Researcher: What is the target, and where does the binder sit?

Modeller: It is a methyltransferase FkbM domain-containing protein from Mesorhizobium, possibly a single domain of it. The site is mostly helical, with a short strand and some loop residues. Every structure and binding effect described here is predicted, and none is measured.

Researcher: The target sequence is MRLRHRKFRARLKPYRDGKAHGVAGNPDEYVHRRNGPMAQLATKLARKTQQAADVLRTEGLGRFIQLSAWSLSEPLRSLWLRRRVGTDARQASSKLKAEGKRGLFIDCGSNIGQGYKYFSRYYTPDRYDYVLVEPNKNCLTHLHALRSENATMEIVVKAASVKDGHAELFGPPPDRSGPTHQGCSIVFGHNESLYQSLRFTPDLVETFSLSQMIRAKRELYDVVVLKLDVEGAEYEILDDMIRSGSHRDLYAAYVEFHSLTLHKSERRKKRVAESQIIYAFLKAGTRFSEWI

The starting design, a 78-residue minibinder, is MDAEYLAFRYYDLAEFFQMAAMIARHLEEIEADDDDDGDEDAEELRSLLKSVLKDFPEQFREFLRAFRAFERRARRRR

Backbone model:
């Protein structure tokens, strides 16, 4: 019968068509011309805070959640994430500067360094040391080029995991990889339909306990930040961090979940796990954002 | 600094909304499936959503405290 989810499209269409475009006026812009920058920001924040409080008091939590969900679109999510990352970084950097200390950024799943290029604009190398974790040796030329620009960068040619050891790295063969060599994972069955149609030999790579690395680094750094994009292994790693408590050792985590590439029944279980993981991080006081 | 801290607290509050929205989307997907195996997963998500909603008032209260402190400082600077 009908396989497209009517409810998913219907939730977006009625809200967007009825309200979002007509309410998008922006009275805050005219206020900032008459006051100093701080007063204008305070007025804008106060108005938004009062609007949120009014919706919660008069219409209930369900409506408040609905309006918040409907305000997001893909282009707006990208801008939202950048502002979130920038705000997170400025708060941590201000603390580190006041104390004369450095922070640590751990980039798990560095690939050819696009995560470093993105986050180093906010968590800058003059204040943060970098550890780039990438098991795929085909990426090393690009990563070594980045290290020539930042001599304090550490490159770890291992896969982040729950324990030290070895694993097979599954992914497209090098001649079928895109220029970024993406799609490699230590999770058997990740992107399985693609890889089973292609002949390939998995590489053997070393693994390490990410939880133990974070704990050890927290003894040296008061601020430890994690980016985790490991193509399906993130669920086991994050669950291990919660069980060991090392998720509390992070200032912030930026995670890309890969549940859409799993079989249907496993996808449901992973979506439950996503929700539980995010909640556990937030309850611990660790900032958490899904990174795209 | 205080205004930047308000933004910092607002993004924390927004994360709770985004998590609740994500849970609602997953529940809707499970309900659209004719698969009976999803009932246990749906119950876990409903329980989690209840916990999220139970925690939200304190998160909002913390934001209001930061805003009130910011207002007080702005008045004294004048």
């Amino acid at each position: 019968m009908r396989l497209r989810h009517r409810k998913f499209r219907a939730r977006l269409k009625p809200y967007r068509d009825g309200k979002a475009h007509g309410v998008a006026g922006n009275p805050d812009e005219y206020v900032h011309r008459r006051n100093g920058p701080m007063a204008q920001l305070a007025t804008k924040l106060a108005r938004k805070t009062q609007q949120a409080a009014d919706v919660l008091r008069t219409e209930g939590l369900g409506r408040f959640i609905q309006l918040s969900a409907w305000s997001l679109s893909e282009p707006l999510r990208s801008l939202w994430l950048r502002r979130r990352v920038g705000t997170d970084a400025r708060q941590a950097s201000s603390k580190l500067k006041a104390e004369g200390k450095r922070g640590l950024f751990i980039d798990c799943g560095s690939n050819i360094g696009q995560g470093y290029k993105y986050f180093s604009r906010y968590y800058t190398p003059d204040r943060y040391d970098y550890v780039l974790v990438e098991p795929n040796k085909n990426c090393l030329t690009h990563l070594h080029a980045l290290r020539s620009e930042n001599a304090t960068m550490e490159i770890v040619v291992k896969a982040a995991s729950v324990k030290d050891g070895h694993a097979e790295l599954f992914g497209p063969p090098p001649d079928r990889s895109g220029p970024t060599h993406q799609g490699c994972s230590i999770v058997f069955g990740h992107n399985e339909s693609l890889y089973q149609s292609l002949r390939f030999t998995p590489d053997l790579v070393e693994t390490f306990s990410l939880s133990q690395m974070i704990r050890a680094k927290r003894e040296l750094y008061d601020v430890v930040v994690l980016k985790l994009d490991v193509e399906g292994a993130e669920y086991e790693i994050l669950d291990d961090m919660i069980r060991s408590g090392s998720h509390r050792d992070l200032y912030a985590a930026y995670v890309e979940f890969h549940s859409l590439t799993l079989h249907k029944s496993e996808r449901r279980k992973k979506r439950v796990a996503e929700s539980q993981i995010i909640y556990a991080f937030l309850k611990a006081g660790t900032r958490f954002s899904e990174w795209i | 600094m205080d205004a930047e801290y308000l933004a910092f607290r607002y993004y924390d509050l927004a994360e709770f909304f985004q998590m609740a929205a994500m849970i609602a989307r997953h529940l809707e997907e499970i309900e659209a499936d004719d698969d009976d195996d999803g009932d246990e997963d749906a119950e876990e998500l409903r329980s989690l959503l209840k916990s999220v909603l139970k925690d939200f008032p304190e998160q909002f209260r913390e934001f209001l405290r930061a805003f009130r402190a910011f207002e007080r400082r702005a008045r004294r600077r004048r």

What does E28->H do in the binder's first helix?

Modeller: It scores about level with the starting design, which remains the current lead. Neither glutamate nor histidine holds a lasting contact with the target here.

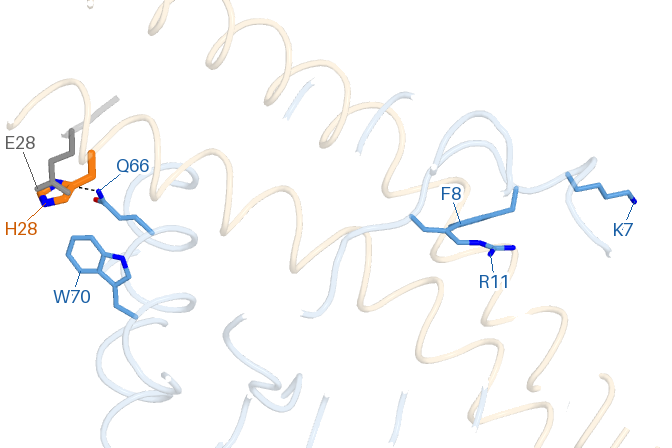
E28->H is shown with target K7, R11, Q66 and W70, with the old side chain gray, the new one orange and target residues blue. Here and below, any dashes link polar atoms that lie close in one sampled model; the text follows the consensus of the predictions, so the two can differ.

Researcher: How about E15->T in the first helix, with L53->F and D55->H in the second?

Modeller: That design scores below the current lead. Binder E15 and D55 form salt bridges with target R84 and K283, respectively. T15 hydrogen-bonds to R84 and H55 keeps a hydrogen bond to target Y279, but both bridges go, as does position 55's packing on Y279. F53 also loses leucine's faint contact with target I65. The lost charge pairs are a plausible cause, though no mutation is isolated.

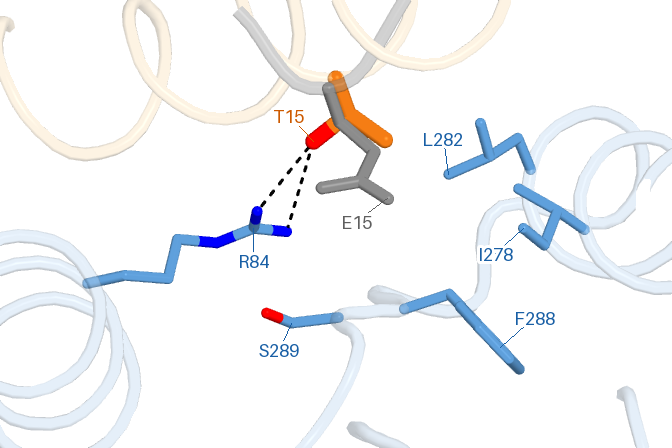
E15->T is shown with target R84, I278 and L282.

Researcher: What happens with F17->M, M19->S and D33->Q, all in the first helix?

Modeller: The design scores about the same, so the lead is unchanged. M17 gives up phenylalanine's packing against target F64 and I65. Binder M19 rests on target I278, Y279 and L282, whereas the small serine only grazes I278 and L282. Q33 trades a salt bridge with target K264 for a hydrogen bond to target R268. The binder shifts and its F16 meets Y279, which may offset the losses.

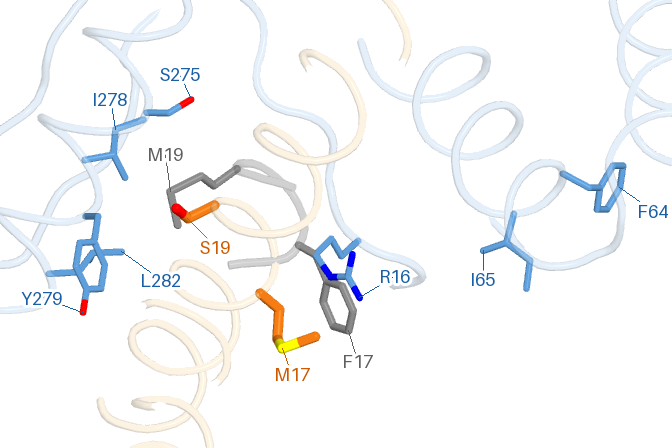
M19->S and F17->M are shown with target F64, I65, I278, Y279 and L282.

Researcher: And G38->Y, early in the second helix?

Modeller: It scores below the lead. Glycine brushes target R268, while tyrosine finds no stable partner. The binder moves, its D35 losing a salt bridge with R268 and its D41 losing packing against target K269. Perhaps a bulky ring so near the loop disturbs the placement of those acidic residues.

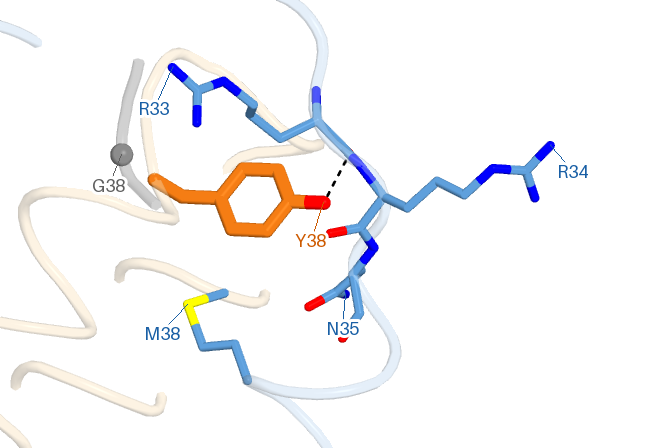
G38->Y is shown with target R33, R34, N35 and M38, with the old binder overlaid on the new pose.

Researcher: What does I23->P do?

Modeller: This design scores far below the lead. Isoleucine lies against target S275, but with proline the binder cannot be placed reliably. Proline lacks a backbone amide hydrogen and tends to kink helices, so it probably distorts the first helix, which supplies much of the interface.

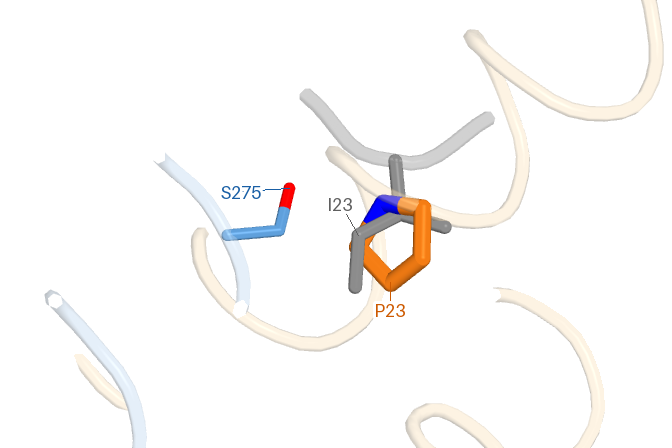
I23->P is shown with target S275.

Researcher: What about M22->R, next door?

Modeller: It scores above the starting design and becomes the current lead. Methionine packs against target S275 and I278. Arginine keeps both contacts and adds salt bridges with target E274 and E290. Its long aliphatic stem seems to stand in for methionine while its charged tip reaches an acidic patch. The pose shifts, and binder D41 stops packing against target K269, so that contact appears dispensable.

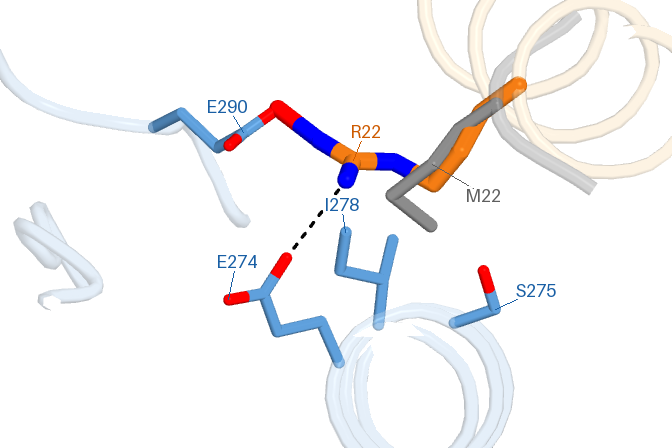
M22->R is shown with target E274, S275, I278 and E290.

Researcher: With that in place, how do E44->L, F67->L and F70->Y fare in the second helix?

Modeller: Together they score about even with the lead and are not kept. Binder E44 only skims target V272 and Q276, while leucine settles against V272, with no evident benefit. Binder positions 67 and 70 have no persistent target contact before or after.

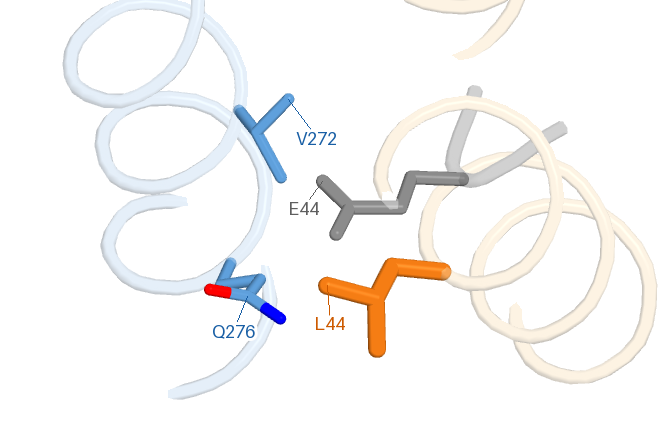
E44->L is shown with target V272 and Q276.

Researcher: And F16->Y and H26->D in the first helix, with D37->E in the second?

Modeller: The combination scores above the lead, and all three mutations carry forward. Y16 packs against target L282, which phenylalanine hardly reaches. D26 retains histidine's contact with target R271 and adds a salt bridge to it. Position 37 only grazes target R268 either way, and binder D41 loses its bridge to R268. The new charge pair and closer aromatic packing may both help, but their effects cannot be separated.

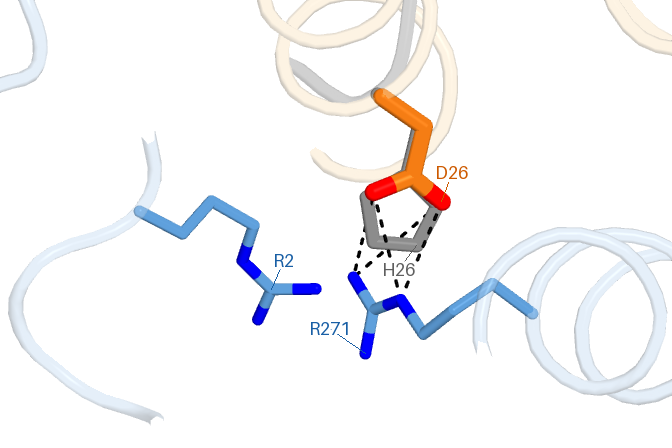
H26->D is shown with target R2 and R271, with the old binder overlaid on the new pose.

Researcher: What comes of D35->E in the binder's loop?

Modeller: It scores much like the lead, so aspartate stays. Both acids form a salt bridge with target R268, suggesting that the extra methylene adds little.

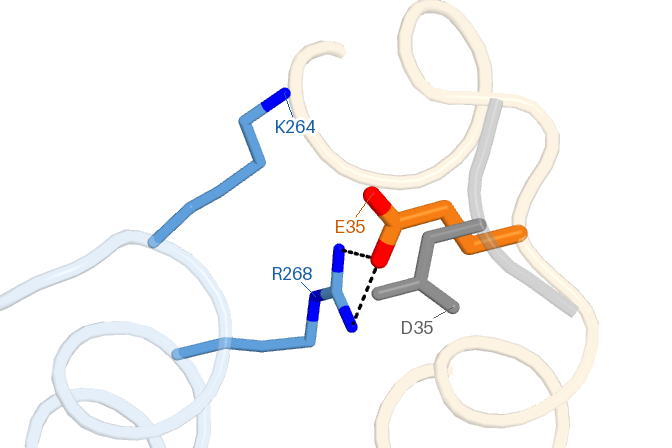
D35->E is shown with target K264 and R268.

Researcher: How does E28->W fare?

Modeller: That scores about level too and is left out. Glutamate lightly brushes target L61 in the current lead, and tryptophan makes no lasting contact. As with histidine earlier, this position seems to contribute little to the interface.

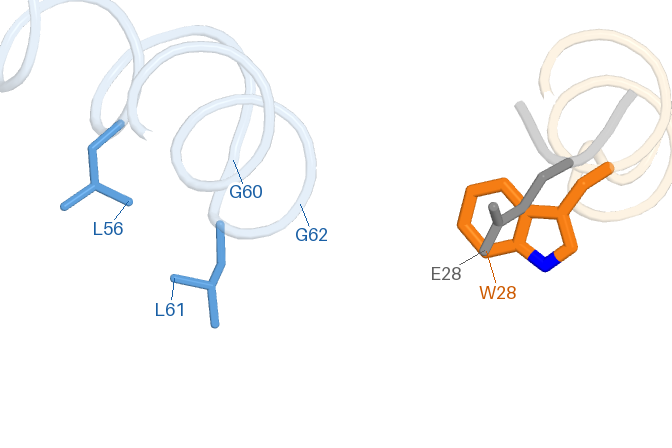
E28->W is shown with target L56, G60, L61 and G62.

Researcher: What if F8->S and D26->E accompany E28->W, all in the first helix?

Modeller: Then the design scores below the lead. Binder F8 lies against target T87, Q91 and R287 and has a backbone hydrogen bond with R287. Serine offers only a hydrogen bond to Q91. E26 preserves the packing and salt bridge with target R271, and W28 again lacks a partner. As the binder shifts, its D12 switches its bridge from target R287 to R84. Since E28->W alone is neutral, losing the phenyl ring is the likeliest cause, although that mutation is not isolated.

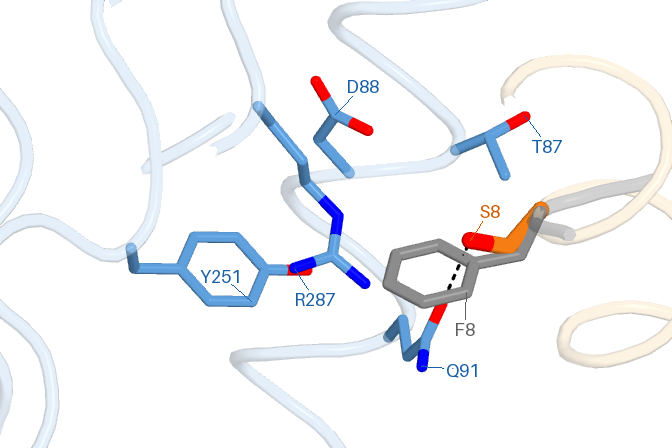
F8->S is shown with target T87, Q91, Y251 and R287.

Researcher: What about M19->L?

Modeller: This one scores above the current lead and replaces it. Both side chains pack against target I278 and Y279, but leucine contacts target S275 in place of L282. Branched and less flexible than methionine, it may fit this helical surface more snugly. The contacts alone do not settle why, and the earlier design containing serine here held level despite less packing.

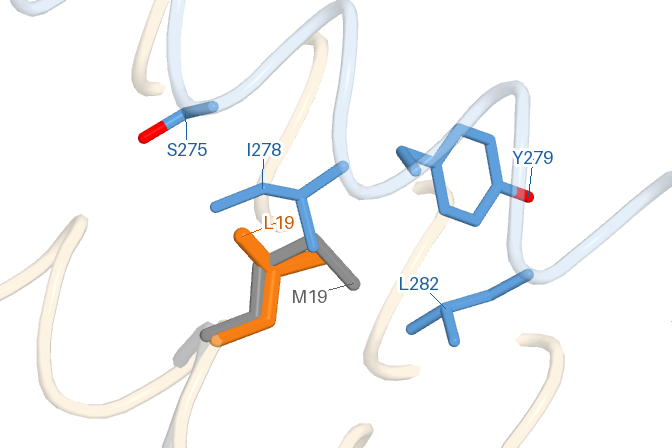
M19->L is shown with target S275, I278, Y279 and L282.

Researcher: And E4->Q, L19->Y and R22->F, along the first helix?

Modeller: The design scores far below the lead and is dropped. In the lead, binder E4 forms a salt bridge with target R90, L19 sits against the target helix, and R22 pairs with target E274 and E290. The mutated binder has no dependable placement, so its contacts are unknown. Glutamine and phenylalanine cannot form those bridges, and tyrosine may crowd leucine's space, so any of them could contribute.

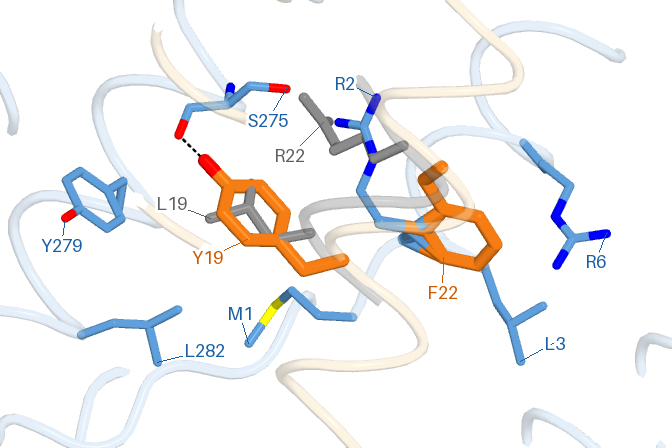
R22->F and L19->Y are shown with target residues including R2, R6, S275, Y279 and L282.

Researcher: How about D12->M and I30->Y in the first helix, with D35->E?

Modeller: They score about the same as the lead, which stands. M12 exchanges a salt bridge with target R287 for packing against target L282 and G285. Y30 keeps isoleucine's contact with target R268 and adds a hydrogen bond to its backbone. E35 loses the bridge to R268 this time, while binder E4 and F8 shed some packing. The gains and losses may cancel.

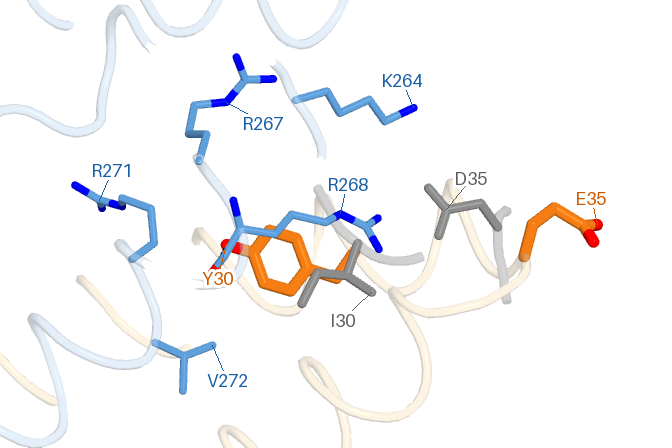
I30->Y and D35->E are shown with target K264, R267, R268, R271 and V272.

Researcher: Which design is best overall?

Modeller: The one carrying F16->Y, M19->L, M22->R, H26->D and D37->E. It scores far above the start, and its interface is predicted with confidence.

Its sequence is MDAEYLAFRYYDLAEYFQLAARIARDLEEIEADDDDEGDEDAEELRSLLKSVLKDFPEQFREFLRAFRAFERRARRRR

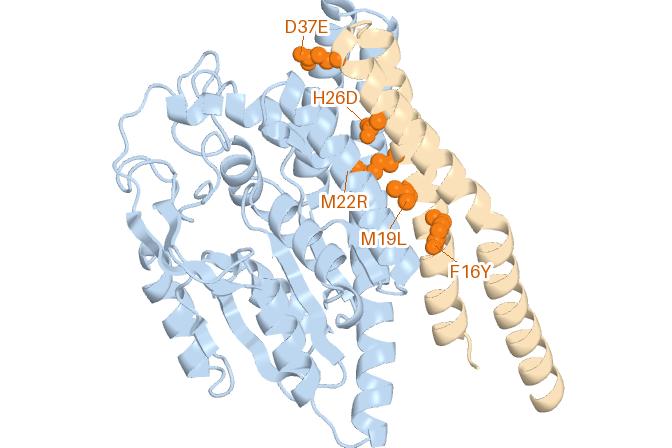
The whole final complex is shown with the target pale blue, the binder pale orange and side chains that differ from the start as orange spheres.

Researcher: What does this target want from a binder?

Modeller: The predictions favor helices that combine hydrophobic packing with well-matched charges. The clearest evidence, from single mutations, supports arginine at binder position 22, reaching target E274 and E290, and leucine at 19, against target S275, I278 and Y279.

Much of the remaining site is basic, and the best design meets it with acids. Binder E4, D12, E15, D26, D41 and D55 pair with target R90, R287, R84, R271, K269 and K283, respectively, and binder D33 and D35 with target R268. Not every pair looks essential, since designs replacing D12 or D33 hold level.

Aromatics also appear favored at binder position 8, against target T87, Q91 and R287, and at 16, against target L282, though that evidence comes from combined mutations. Binder Y10 and Y11 cover target W80, and binder L48 and V52 cover target Y279, but those positions are never varied.

The predictions argue against proline within the first helix, a bulky ring at 38, and combinations that shrink F8, remove the acids at 15 and 55, or put aromatics at 19 and 22 while neutralizing E4.